# Reshaping a minibinder for a cupin protein

The target was a cupin type-2 domain-containing protein from Actinomycetes, or possibly one domain of it.

Target sequence: MSASTAPVSAVDLAAGEIDEGVAVDVPDAGEGVGVTFREITLAPGASTGVHCHHGQLIAVVQAGALTHYADTHPGGVRVYAAGEAIIEGAYYPHEGVNEGEEPVVLWVTYIIPEGEPLAETDLARCDP

The site lay mostly on beta strands, which offered a largely hydrophobic face and backbone edges open to hydrogen bonding. Facing it was a 75-residue minibinder.

Starting binder sequence: ESFSFKVNVEGLTEKQKAALVGQLVAYAAKIEPKRLVPRDDKTADIEDVDGNRYRVTYEVDEENFIIKAELERTN

Folding the sequences together gives this model.
């Protein structure tokens, strides 16, 4: 929601769609689902703010450690270190904070219905 | 198991490509990853929350923005 200390930056690195597959058990690629790949950097103290998504994200921590606040975690919080994967399911409010002293770098793949924003900050839309 | 994606990966490093492909394969295969290790040799290794391990290998057709990937259980 608010970056009150240090900036969060995001660079869109790739975009696409899930095409129809030739898998033996999954022949159809979903139309209407967009794919976006981003590198997100959080400076020490930075926060993504509380938000949700209209689809699924898979992120991998490439540097630093991300403190991830969400009610889906035991105790409401989990720290993800380099190499660990983060899954953010549709419509669960969460917040990522860099509570360490080094930059956090994430590589994030967004799998979101076409026409929806990558991140939803209107939390009333996180309870469909 | 095989997967196909249409994604323009021009300008990505080899590890960034591997991360993207690994994440897409995990999604398509309904794997809940705990760790995902992108490599610079067109592979990515995945460990899921249940301890199953997988290797993703892929090829990129950058002119047509097509990625063909294979997923193999390794344990």
């Amino acid at each position: 929601m608010s970056a009150s200390t240090a900036p969060v930056s995001a660079v869109d690195l790739a975009a696409g769609e899930i095409d129809e597959g030739v898998a033996v058990d999954v022949p159809d690629a979903g139309e209407g689902v967009g794919v976006t790949f981003r590198e997100i950097t959080l400076a020490p103290g930075a926060s993504t703010g509380v938000h949700c998504h209209h689809g699924q994200l898979i992120a991998v921590v490439q540097a630093g450690a991300l403190t991830h606040y969400a009610d889906t975690h035991p105790g409401g919080v989990r720290v993800y270190a380099a190499g660990e994967a983060i899954i953010e399911g549709a419509y669960y409010p969460h917040e990522g904070v860099n509570e360490g002293e080094e930059p956090v770098v994430l590589w994030v793949t967004y799998i979101i219905p076409e026409g929806e924003p990558l991140a939803e900050t209107d939390l009333a839309r996180c309870d469909p | 198991e095989s997967f196909s994606f249409k994604v323009n990966v021009e300008g990505l490093t080899e590890k960034q490509k591997a991360a993207l492909v690994g994440q897409l394969v995990a999604y398509a295969a309904k794997i809940e990853p705990k760790r995902l290790v992108p490599r610079d040799d067109k592979t990515a290794d995945i460990e899921d929350v249940d301890g199953n391990r997988y290797r993703v290998t892929y090829e990129v057709d950058e002119e047509n923005f097509i990625i063909k990937a294979e997923l193999e259980r390794t344990n």

The binder's first helix lay across the target's Phe37, Ile58, Trp107 and Thr109. Its first strand and the following loop paired with the backbone of target Ala15 and Glu17, while its second strand paired with target Gly83 and Ala85. All structures and outcomes here were computed, not measured. Each step made one or two swaps in the current lead, the best design up to that point, and was judged against it.

Step 1. With arginine in place of Leu20, the predicted result was a large loss of binding. This leucine in the first helix had rested against the target's Phe37 and Thr109, and the variant could not be placed reliably on the target at all. A charged group was probably too costly to bury there.

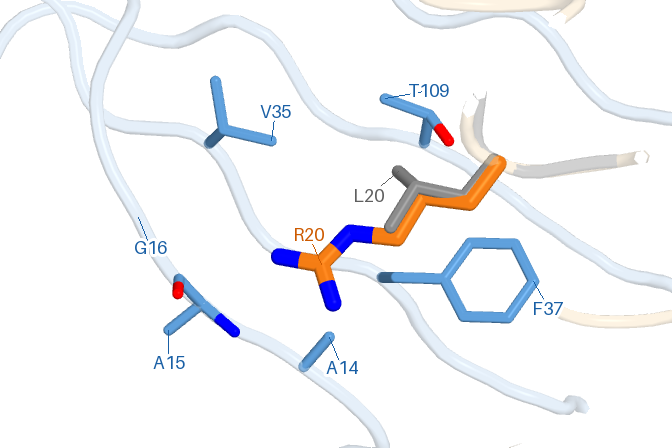
Arginine (orange) in place of Leu20 (gray), overlaid on the earlier pose, with target residues including Val35, Phe37 and Thr109 in blue. Each close-up shows one of several predicted models, with close polar atoms joined by dashes; the text goes by what most predictions agree on, which may be fewer bonds.

Step 2. For the variant with aspartate in place of Asn8, modelled binding grew much stronger, making it the current lead. This loop position kept its backbone hydrogen bond to target Ala15. Elsewhere, binder Ala28 met target Val22, and binder Tyr27 left target Ile18. The swap added a negative charge with little change in shape, and the contacts did not readily explain so large a gain.

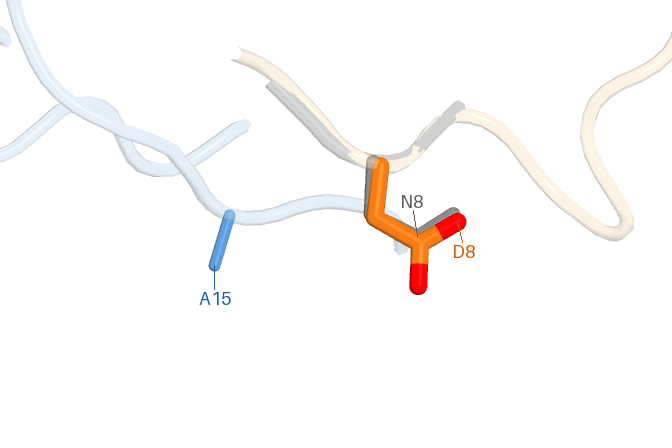
Aspartate in place of Asn8, beside target Ala15.

Step 3. With glutamate in place of Lys15 and glycine in place of Lys30, the predicted interaction benefited, and both swaps were carried forward. In the helix, Glu15 leaned on target Trp107 as the lysine had. In the following loop, Lys30 had only grazed target Ala23, and glycine made no lasting contact. This step alone could not show which swap helped.

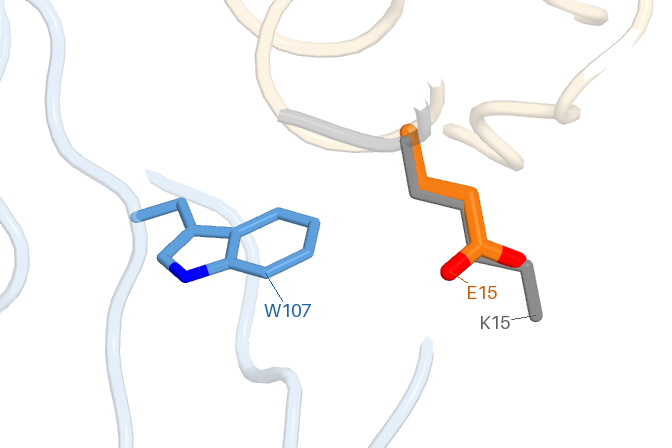
Glutamate in place of Lys15, beside target Trp107.

Step 4. According to the model, glutamate in place of Leu36 decreased binding. This second-strand position kept its backbone bond to target Gly83 and even gained contact with target Val60, but setting a carboxylate against a hydrophobic side chain may have been costly. Binder Pro38 also lost target Trp107, and binder Gln23 traded a backbone partner on the target, Ile58, for Thr109.

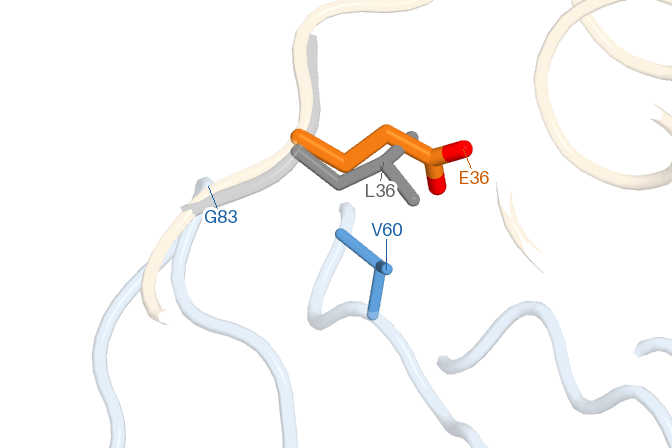
Glutamate in place of Leu36, with target Val60 and Gly83.

Step 5. The variant with lysine in place of Glu15 was predicted to bind about as tightly as the current lead, so glutamate stayed. Either residue lay against target Trp107, probably through its hydrocarbon stem, whatever the charge at its tip. Because this reversal left binder Gly30 in place, it pointed to the glycine as the source of the gain in step 3, perhaps through an easier turn of the loop.

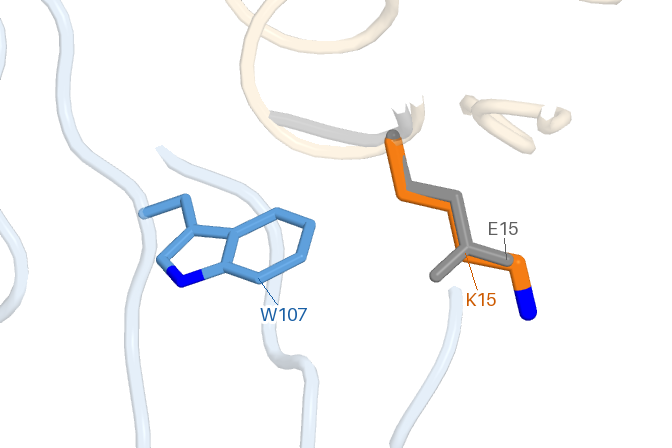
Lysine in place of Glu15, beside target Trp107.

Step 6. When the binder took on glycine in place of Gln23, the computed result was essentially no change in binding, and glutamine was retained. From the helix, it had touched target Ile58 and Thr109 and hydrogen-bonded to Thr109 and the backbone of Ile58 and Trp107. Glycine merely brushed Ile58, while binder Leu36 gained target Val60 and binder Glu32 lost target Ile87. The glutamine's bonds may only have repaid the cost of taking its amide out of water.

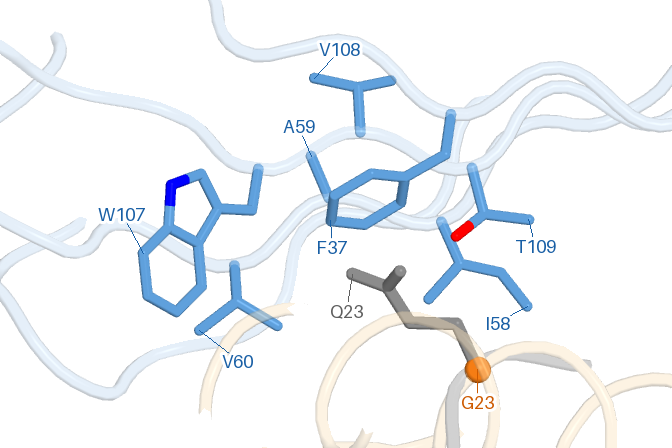
Glycine in place of Gln23, with target residues including Ile58, Trp107 and Thr109.

Step 7. For the variant with serine in place of Pro33 and tryptophan in place of Lys34, predicted binding strength shrank sharply. The loop proline had sat against target Ala85 and Ile87, whereas serine scarcely reached target Arg78 and Ile87. On the second strand, tryptophan kept the backbone bond to Ala85 and added packing against it and target Val60. However, binder Gln16 and Ala19 both lost target Phe37. Either a looser loop or the bulky new ring could have disturbed the helix.

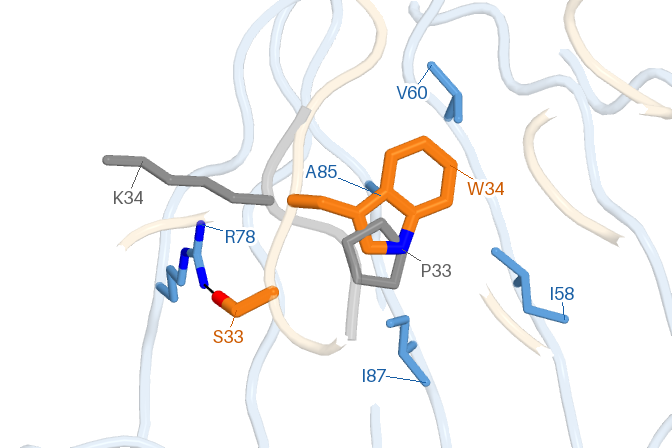
Serine in place of Pro33 and tryptophan in place of Lys34, near target Val60, Arg78, Ala85 and Ile87.

Step 8. With alanine in place of Gly22, the modelled interaction benefited, and this variant became the current lead. Neither residue made a lasting contact with the target, although binder Leu36 regained target Val60. Alanine favors a helix much more than glycine does, so it plausibly steadied the segment that presented so many interface side chains.

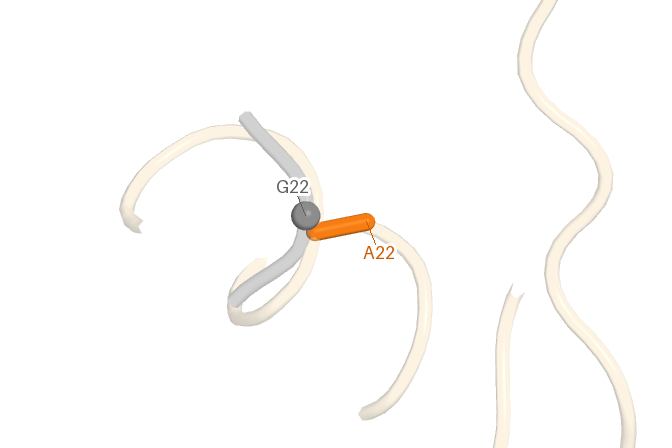
Alanine in place of Gly22, with no target residue near enough to draw.

Step 9. In the model, tyrosine in place of Leu12 greatly decreased binding. This loop leucine had nestled among target Leu13, Ala14 and Phe37, and tyrosine kept only Phe37. The binder shifted, bringing its Phe5 onto target Val26 but breaking the backbone bonds from its Lys6 and Asp8 to target Glu17 and Ala15. The larger, more polar ring seemed a poor fit.

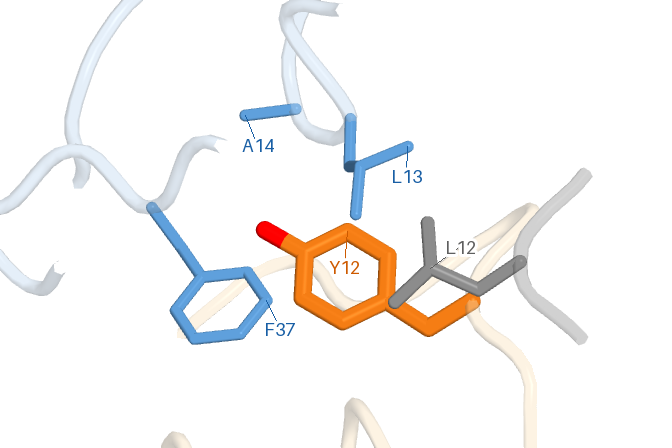
Tyrosine in place of Leu12, with target Leu13, Ala14 and Phe37.

Step 10. The variant with tyrosine in place of Leu12 and glutamine in place of Glu15 was predicted to bind far less tightly than the current lead. Here tyrosine kept the leucine's partners and added a hydrogen bond to the backbone of target Ala14, while glutamine stayed on target Trp107. Binder Val7 lost target Gly16, which hardly explained the drop. Given step 9, tyrosine was the likelier cause.

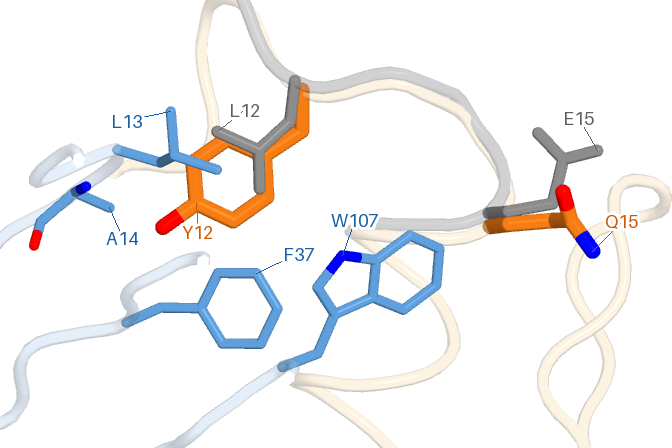
Tyrosine in place of Leu12 and glutamine in place of Glu15, with target Leu13, Ala14, Phe37 and Trp107.

Step 11. When the binder took on histidine in place of both Lys6 and Pro38, the expected result was a loss of binding. In the first strand, His6 kept the backbone bond to target Glu17 and also touched target Asp19. In the second, His38 gave up the proline's contact with target Trp107. Among other rearrangements, binder Gln16 lost its hydrogen bond to target Glu39. These losses may have outweighed the new contacts, but neither swap could be blamed alone.

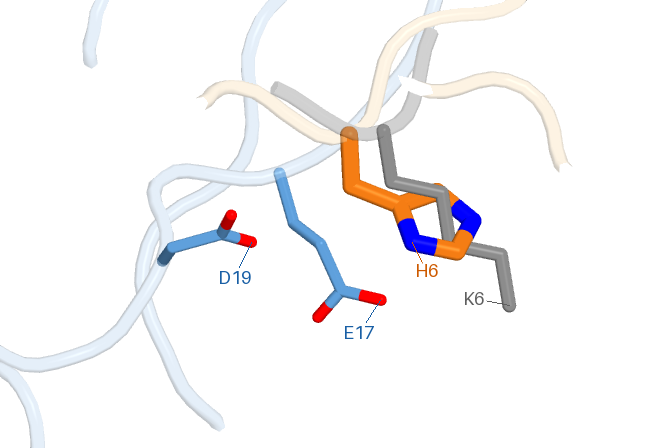
Histidine in place of Lys6, with target Glu17 and Asp19.

Step 12. For the variant with threonine in place of Leu24, computed binding strength shrank. Leucine had reached from the helix to target Val35 and Thr109. Threonine touched target Ile18 instead, and binder Leu20 also lost Thr109. Being shorter, more polar and less suited to a helix, threonine probably filled this space less well.

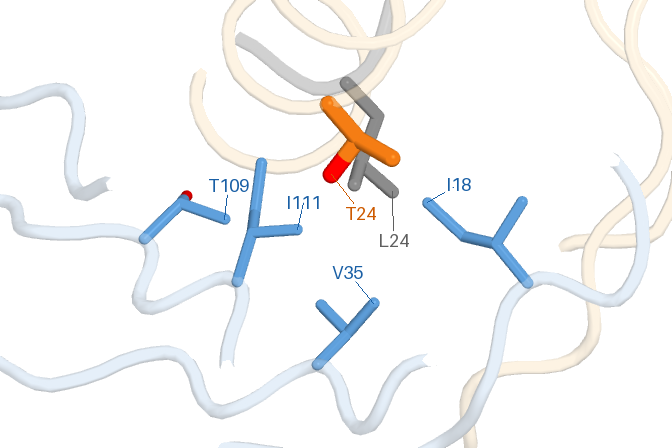
Threonine in place of Leu24, with target Ile18, Val35, Thr109 and Ile111.

Step 13. With methionine in place of Leu20, the predicted interaction was largely unaffected, and leucine stayed. Methionine held on to target Phe37 and exchanged target Thr109 for Ala14. Set beside the arginine result, this suggested that hydrophobic character mattered more here than exact shape.

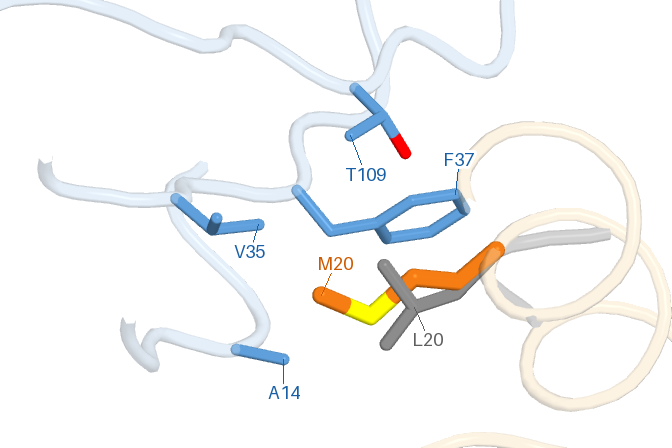
Methionine in place of Leu20, with target Ala14, Val35, Phe37 and Thr109.

Step 14. According to the model, serine in place of Leu24 together with arginine in place of Tyr27 greatly decreased binding. The leucine had covered target Val35 and Thr109, and the tyrosine, a helical turn away, had covered target Ile18, Gln56 and Ile111. No dependable bound arrangement emerged for the variant. A small polar residue and a charged one likely left this mostly nonpolar patch poorly matched, though their separate shares were unknown.

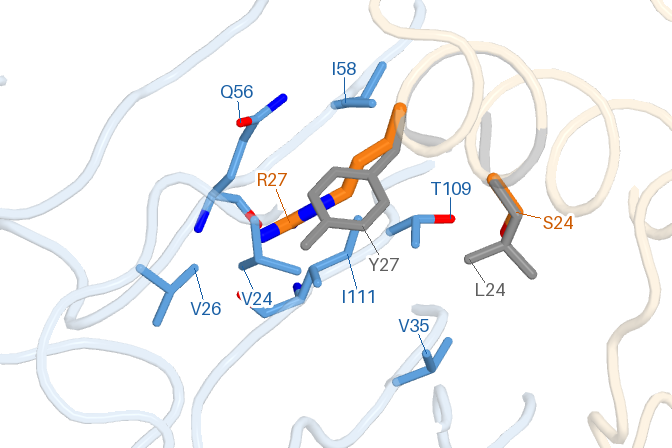
Serine in place of Leu24 and arginine in place of Tyr27, overlaid on the earlier pose near target Val35, Gln56, Thr109 and Ile111.

Step 15. The variant with histidine in place of Gln23 and isoleucine in place of Pro33 was expected to bind far less tightly than the current lead. Histidine kept hydrogen bonds to target Ile58 and Thr109 but not Trp107, and isoleucine touched target Ala85 but not Ile87. Binder Ala19 and Leu24 also lost target Phe37 and Thr109, respectively. Removal of the proline was a suspect shared with step 7, but the histidine ring might also have crowded the helix.

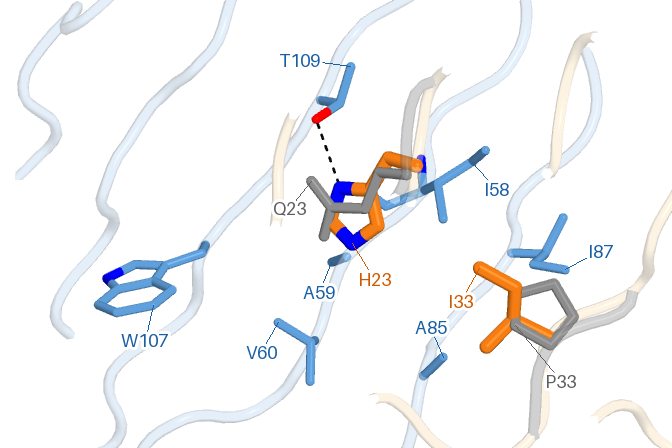
Histidine in place of Gln23 and isoleucine in place of Pro33, near target Ile58, Ala85, Ile87, Trp107 and Thr109.

Step 16. With methionine in place of Glu32, the predicted result was no appreciable change in binding, and the swap was not kept. Both side chains reached from the loop to target Ile87, suggesting that this contact did not depend on charge.

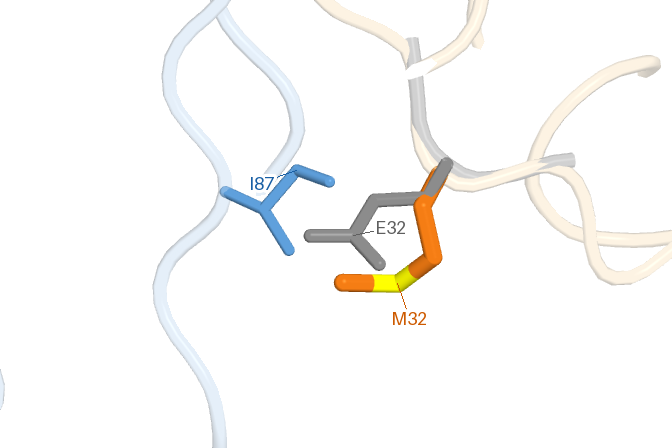
Methionine in place of Glu32, beside target Ile87.

The best design overall came from step 8. It carried aspartate in place of Asn8, glutamate in place of Lys15, alanine in place of Gly22 and glycine in place of Lys30. Its interface was modelled with confidence, and its predicted binding was far better than the starting design's.

Final binder sequence: ESFSFKVDVEGLTEEQKAALVAQLVAYAAGIEPKRLVPRDDKTADIEDVDGNRYRVTYEVDEENFIIKAELERTN

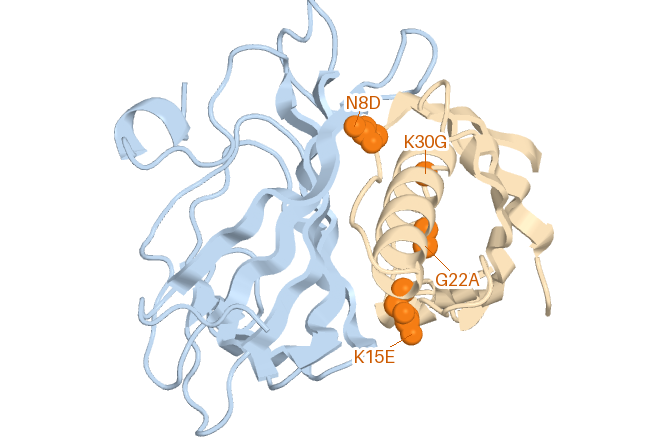
The final complex, with the target in pale blue, the binder in pale orange and the changed side chains as orange spheres.

The predictions favored a hydrophobic binder face against the target's Val35, Phe37 and Thr109: leucine at binder positions 12 and 24, and leucine or methionine at 20. They also favored leucine at 36, beside target Val60, and the best design kept backbone pairing through binder positions 6, 8, 34 and 36. The binder's Tyr27, Pro33 and Pro38 looked worth keeping, although each was changed only alongside another residue. Its positions 15 and 32 accepted other long side chains, and even the well-connected Gln23 could give way to glycine.

The predicted gains came from binder side chains with little direct part in the interface: aspartate at 8, helix-friendly alanine at 22 and, by inference, glycine at 30. The changes to avoid were charge at 20 or 36, a small polar residue at 24 and a bulky tyrosine at 12.